The surface that this 74-residue minibinder covered, on a DUF1573 domain-containing protein from Bacteroidota, was made largely of loops, with a small hydrophobic patch flanked by positively charged side chains. All structures described here were computer models, and all effects on binding were predicted from them rather than measured.

Target sequence: MKNLAFTLWLMMASAMISFAQTTEEKKVDPDAAEIVFTETTHDYGKIKFGADCEFDFEFKNSGKTDLLLTNVRPSCGCTAVTGWQEIGPVKKGKKAKIKIKYDSKRVGPFNKTITVTSNAKNDPVILTIKGEIEPQVRTEN

Starting binder sequence: QLKKYKNKKELKEIKEEYKGKDDGDEFVVIVFDENDKELFRAPIESIDSAEIVVDYYEEQFPDEELTFYIGELN

The predicted pose of the binder on its target:
């Protein structure tokens, strides 16, 4: 009987701790920007050495305030990210693209990430590119 | 710092020297024909990818004695 009262007290305390952790979450403006990508992973499959490994990650601002990208950081220098600084504020409902280019002169399977940082309420977003670069075939003499 | 190998068995011995290292280091592989002419050179994503290069060139040129080199790009 004493153990039941103690157990109920612990369960209530655990609920309070969970609720306190919930209330310690970062407060989010309900009108804040939201960044929604058409896709977050792109698989190039098998690619010939030196072939074009470009891709555009398209996103939309599904929030009510302007979306501002603050950083777009690849996990590896082998992944070039260009043009995102020129996007500027993305208005409510508008779309933009982040251009990616993988160095297809690096042989082997790859799995690389791009971290997209912004003022969006769902910040940050992790993008992934993957594929496999084949060695160059020896040309015939 | 280039290390020479003829096949996957020799490559495995070289890979043991790098065991436990993550791909913080970049590597290059270089392929030569039996006349010491360079056929191919490229950075690789990880040292494990060097086996892909051996398999590819041995499959394409089974009658040639190829020589491979691997080294760190520092």
């Amino acid at each position: 009987m004493k153990n039941l009262a103690f157990t109920l007290w612990l369960m209530m305390a655990s609920a309070m701790i969970s609720f306190a952790q919930t209330t310690e979450e970062k407060k989010v403006d309900p009108d804040a920007a939201e960044i929604v990508f058409t896709e977050t992973t792109h698989d190039y499959g098998k690619i010939k050495f030196g072939a074009d490994c470009e891709f555009d990650f398209e996103f939309k601002n599904s929030g009510k305030t302007d979306l501002l990208l603050t950083n777009v950081r690849p996990s590896c220098g082998c992944t070039a990210v260009t043009g995102w600084q020129e996007i500027g504020p993305v208005k409510k409902g508008k779309k933009a693209k982040i251009k990616i280019k993988y160095d297809s002169k690096r042989v082997g399977p790859f799995n690389k990430t791009i971290t997209v940082t912004s003022n969006a309420k769902n910040d940050p977003v992790i993008l992934t590119i993957k594929g496999e670069i084949e060695p160059q075939v020896r040309t015939e003499n | 710092q280039l290390k020479k190998y003829k096949n996957k068995k020799e490559l495995k011995e070289i890979k043991e020297e790098y065991k436990g290292k993550d791909d913080g280091d970049e590597f290059v592989v270089i392929v030569f024909d039996e006349n010491d002419k360079e056929l191919f050179r490229a950075p690789i994503e990880s040292i494990d990818s060097a086996e892909i290069v051996v398999d590819y060139y041995e499959e394409q040129f089974p009658d040639e004695e190829l020589t491979f080199y691997i080294g760190e790009l520092n």

The patch comprised target F49, V107 and P135, and was covered by the binder's second strand and second helix. On one side, binder E26 and E45 paired with target R106; on the other, binder E64 paired with target R138. Each variant was compared with the parent sequence, meaning the best design up to that point.

G24D+Q60R gave a large predicted gain and became the parent sequence. Binder loop position 24 had no steady target contact before or after, while R60, in the second helix, only grazed target V137. Nearby, binder F61 moved from target R138 to V137. These modest changes do not explain the size of the gain, and neither mutation can be credited alone.

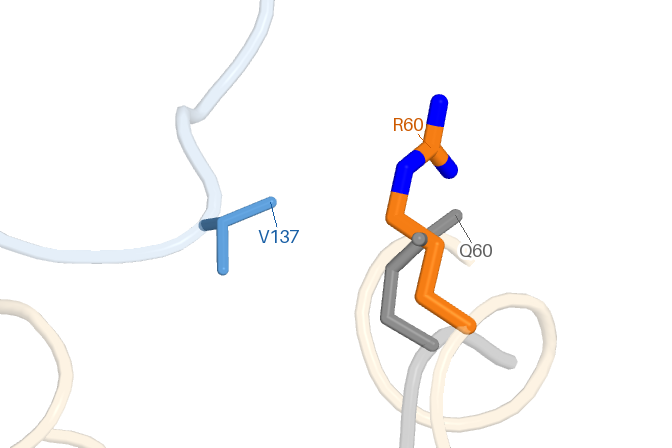
Q60R beside target V137, with the old side chain in gray, the new one in orange and the target in blue. These views use one predicted model apiece and draw its polar contacts as dashes; only those that persist from model to model count as bonds in the text.

F40D produced a large predicted loss. From the binder's second strand, F40 had rested against target F49, V107, P135 and Q136; with aspartate there, the binder could not be placed reliably. A short, charged side chain was probably a poor substitute for a ring covering mostly nonpolar surface.

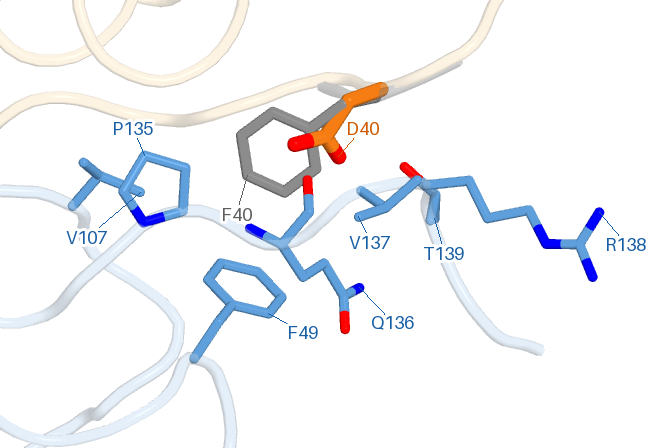
F40D laid onto the parent pose, with target F49, V107, P135 and Q136.

I52M left predicted binding about the same, and isoleucine was retained. This second-helix position exchanged packing against target P109 and P135 for packing against E132 and E134, suggesting that a flexible side chain of similar size could find comparable contacts nearby.

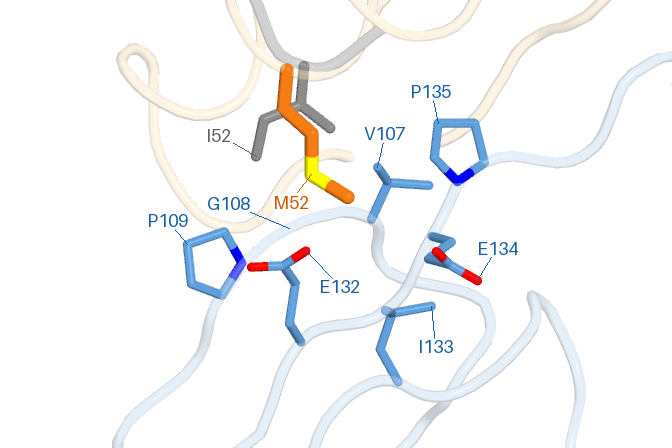
I52M with target P109, E132, E134 and P135.

With F40D+P43A, the result was a large predicted loss. Binder P43, also in the second strand, had lain against target R106 and shared a backbone hydrogen bond with V107. No dependable binding arrangement emerged, but F40D alone had done the same, so little could be learned about alanine at position 43.

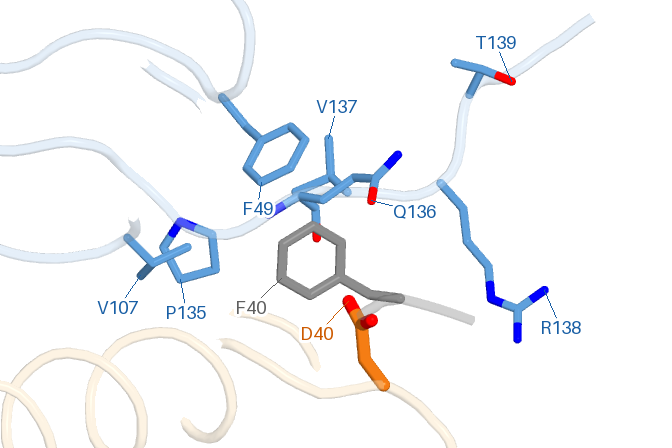
F40D near target F49, V107 and P135 through T139.

I44A likewise caused a large predicted loss. This second-strand isoleucine had only brushed target R106 and V107, yet shortening it left the binder's placement uncertain. Its target contacts do not account for that; it may instead have supported the binder's own fold, as branched hydrophobic residues often do in strands.

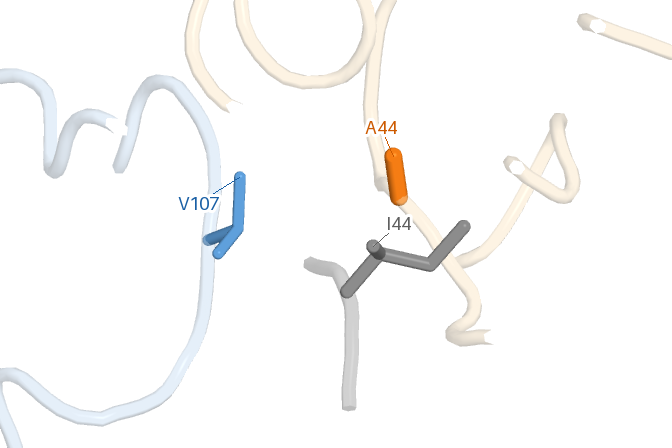
I44A superimposed on the parent pose beside target V107.

For E45L, the predicted loss was large. The binder's loop glutamate had formed salt bridges with target R106 and K112, a hydrogen bond to Y102 and a backbone hydrogen bond with V107, while also touching F110. The variant had no reliable pose, plausibly because leucine offers nothing to balance two positive charges.

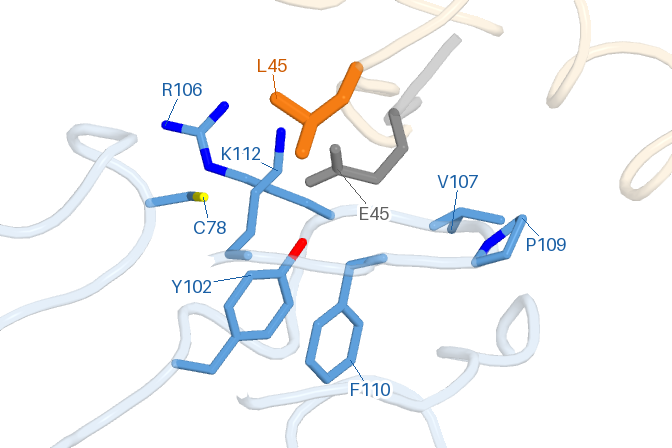
E45L among target Y102, R106, V107, F110 and K112.

D25A+S49N brought a predicted loss. In the binder, loop residue A25 now grazed target R106, and second-helix position 49 traded light contact with target V107, G108 and P109 for a hydrogen bond to the V107 backbone. Binder V53 also gained packing, but E26 lost its salt bridge and E45 both its hydrogen bonds. A new bond thus did not guarantee improvement, although the cause of the loss could not be singled out.

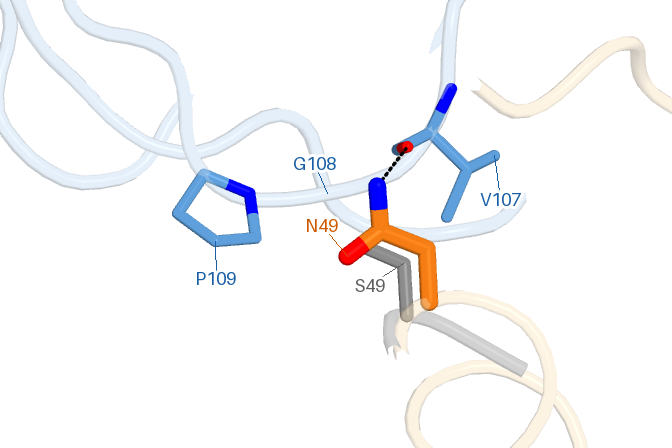
S49N alongside target V107, G108 and P109.

K4E+S49Q+F61Y led to a large predicted loss. Binder K4, in a loop, had made no steady target contact, S49 had skimmed the target around G108, and loop residue F61 had leaned on target V137. The modelled complex became unreliable, and the charge reversal could not be separated from the two enlargements.

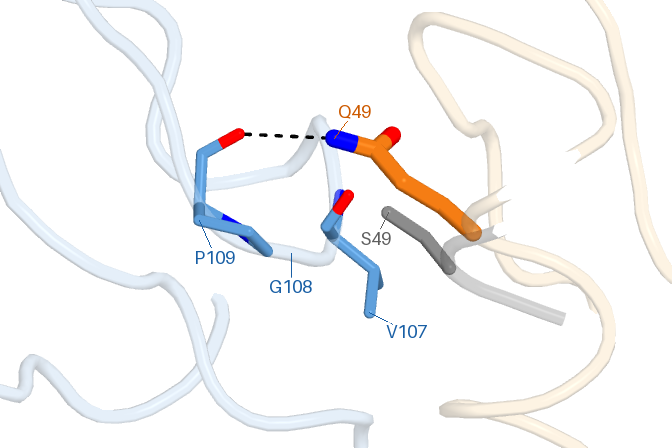
S49Q with target V107 through P109.

E26R+L39K+S49A also ended in a large predicted loss, with no convincing placement. Binder E26, in the first strand, had paired with target R106, so arginine may have introduced repulsion. However, L39 in the second strand had shared a backbone hydrogen bond with target T139, and its replacement, or that of the lightly engaged S49, could also have contributed.

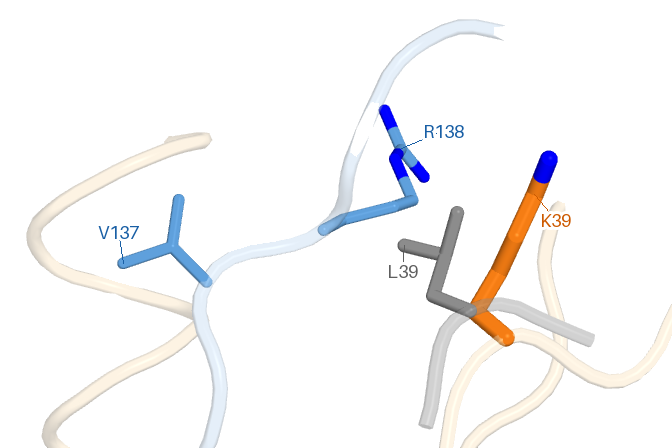
L39K near target V137 and R138.

F40L resulted in a large predicted loss. Leucine still reached target F49, but no longer V107, P135 or Q136. Binder I52 and Y56 also lost packing, and new contacts, including a salt bridge from binder D33 to target R138, did not compensate. Hydrophobicity alone was apparently insufficient at position 40, where the broad ring could span the patch.

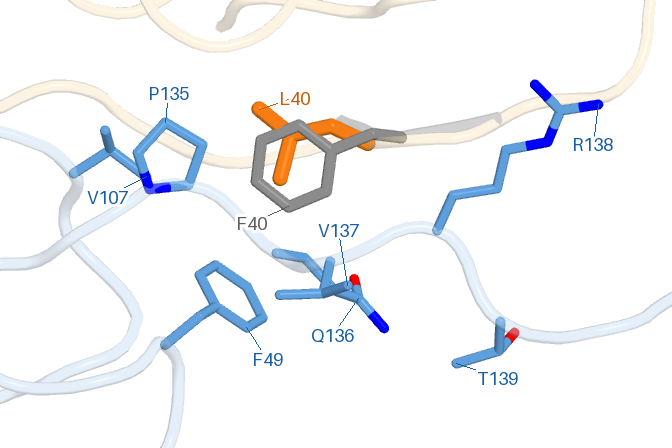
F40L facing target F49, V107, P135 and Q136.

D25A+P43A+S49N yielded a predicted gain and was carried forward. Binder A43 kept the backbone hydrogen bond with target V107 but gave up proline's packing against R106, while A25 and N49 made only glancing contacts. A binder loop now engaged the target: D22 formed a backbone hydrogen bond with target G77, D23 paired with target R106, and D24 settled against target C76.

Since D25A+S49N had lost against the same parent sequence, P43A made the difference in this background, perhaps by letting the backbone adjust so that the loop could approach. Both variants lacked the binder's E26 salt bridge and the two E45 hydrogen bonds, so those contacts were evidently replaceable.

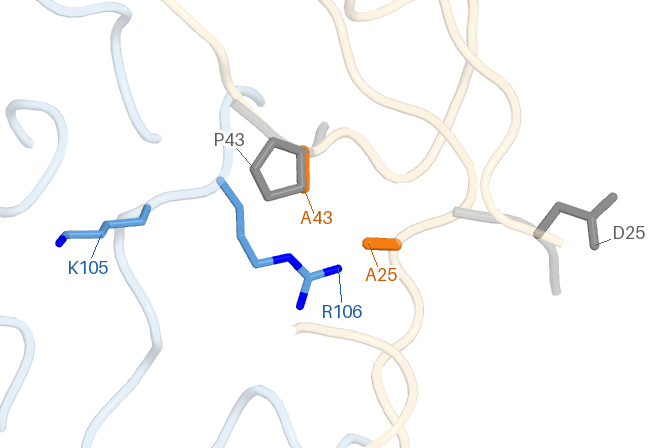
P43A and D25A with target K105 and R106.

F40D, made in the new parent sequence, again incurred a large predicted loss. The ring had retained its contacts with target F49, V107, P135 and Q136, and without it no trustworthy pose was found. The added loop contacts apparently could not stand in for it.

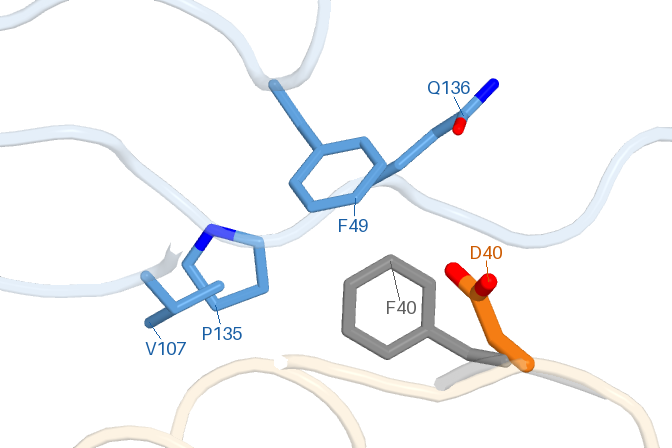
F40D overlaid on the parent pose, with target F49, V107, P135 and Q136.

D23E+D33E+R41L gave a large predicted loss and an ill-defined complex. Binder D23 had touched target C78 and paired with R106, while lying close to the negatively charged D103. A longer acid might have fitted that setting poorly. Binder D33, in a loop, had no steady contact, and R41, in the second strand, merely brushed target F49, but neither mutation could be ruled out.

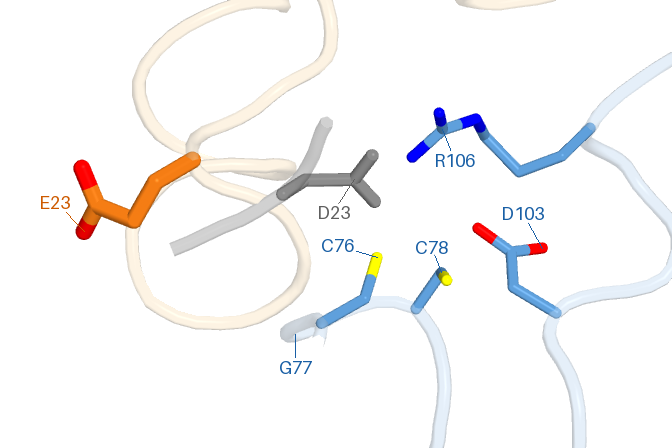
D23E amid target C76, G77, C78, D103 and R106.

For F40T+E64Y, a large loss was predicted, and the binder's position became uncertain. The variant removed both the ring on the hydrophobic patch and the loop charge that had paired with target R138. The earlier results at position 40 made threonine a likely cause, leaving the effect of E64Y unresolved.

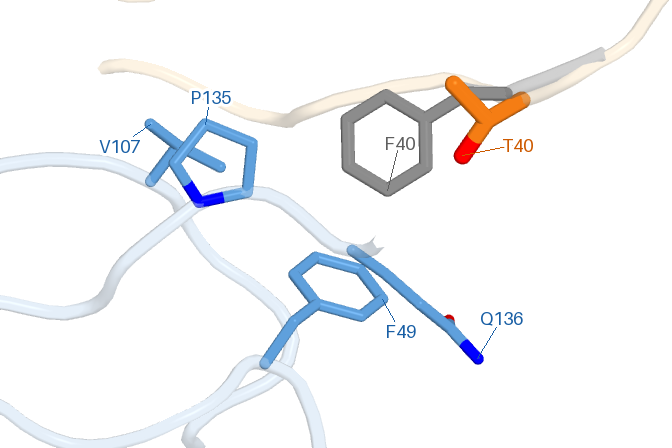
F40T placed on the parent pose against target F49, V107, P135 and Q136.

E45P+R60L+F61Y showed a large predicted loss, with no dependable model of the complex. Binder E45 had bridged target R106 and K112, R60 had grazed target V137, and F61 had packed against target R138. Proline, like leucine before it, removed the charge at position 45, a plausible explanation that this triple mutation could not isolate.

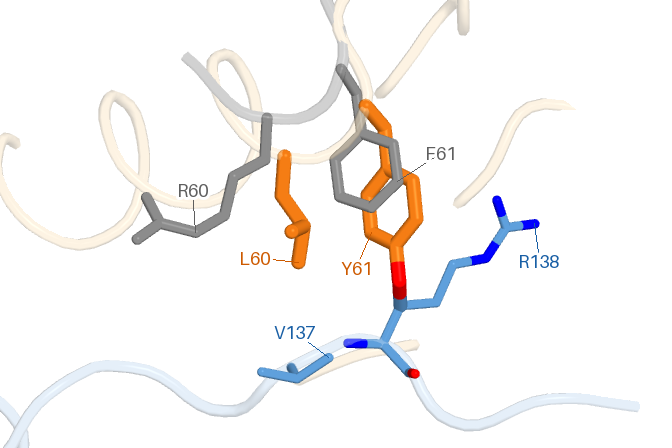
F61Y and R60L next to target V137 and R138.

G20A produced a predicted gain and joined the parent sequence. Neither residue at this first-helix position made steady target contact. Nearby, however, binder D23 gained packing against target R106 and D24 gained a salt bridge to it, while binder I44 and Y57 each lost a contact. Alanine favors helices more than glycine does, so it may have steadied the approach to the acidic loop.

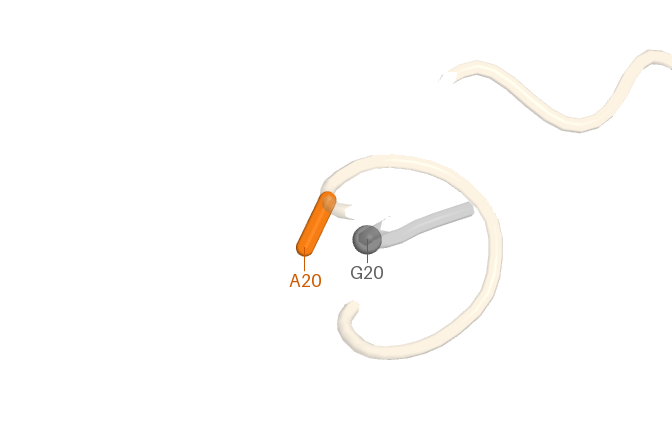
G20A in the binder, with no target residue close enough to be drawn.

L2F+F40D+I52M caused a large predicted loss. Binder loop position 2 still had no steady contact, and M52 packed against target V107 and P135 as isoleucine had. D40, however, left the patch for a salt bridge with target K105. The binder shifted, and its D23 lost packing against target C78 and R106. In keeping with the other F40D variants, the missing ring was the likeliest cause.

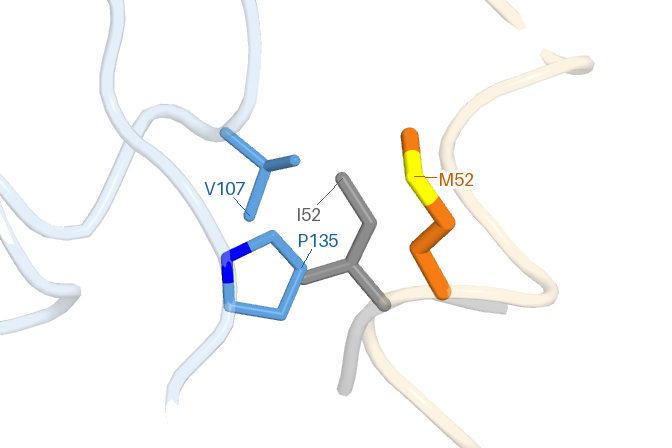
I52M with target V107 and P135, the old binder laid onto the new pose.

The best design overall carried G20A+G24D+D25A+P43A+S49N+Q60R, a large predicted gain over the start.

Final binder sequence: QLKKYKNKKELKEIKEEYKAKDDDAEFVVIVFDENDKELFRAAIESIDNAEIVVDYYEERFPDEELTFYIGELN

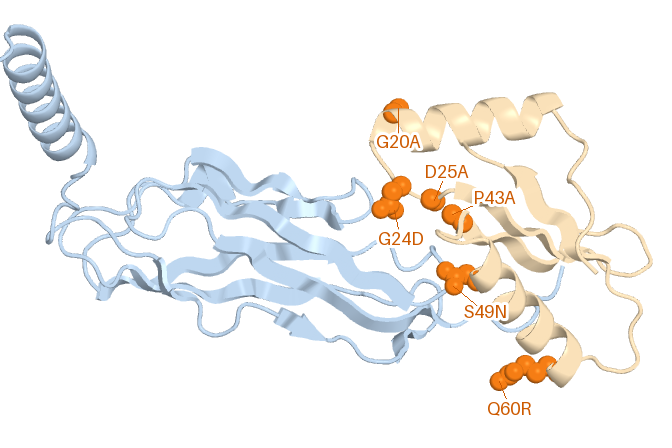
The whole final complex, with the target in pale blue, the binder in pale orange and side chains that differ from the start as orange spheres.

Against this target, the predictions favored a hydrophobic center with acidic flanks. The center called for phenylalanine at binder position 40, spanning target F49, V107, P135 and Q136, with A42, I52, V53 and Y56 packing around it and A43 bonding to the target backbone. On one flank, binder D23, D24 and E45 met the positive charges of target R106 and K112. On the other, binder Y57 and F61 packed against target R138 while E64 paired with it, although their individual contributions were not tested.

The predictions also favored alanine at binder position 20 and, alongside A25 and N49, at position 43. The clearest changes to avoid were a smaller or charged residue at position 40, a nonpolar replacement for E45, and shortening I44, which mattered despite its scant contact with the target.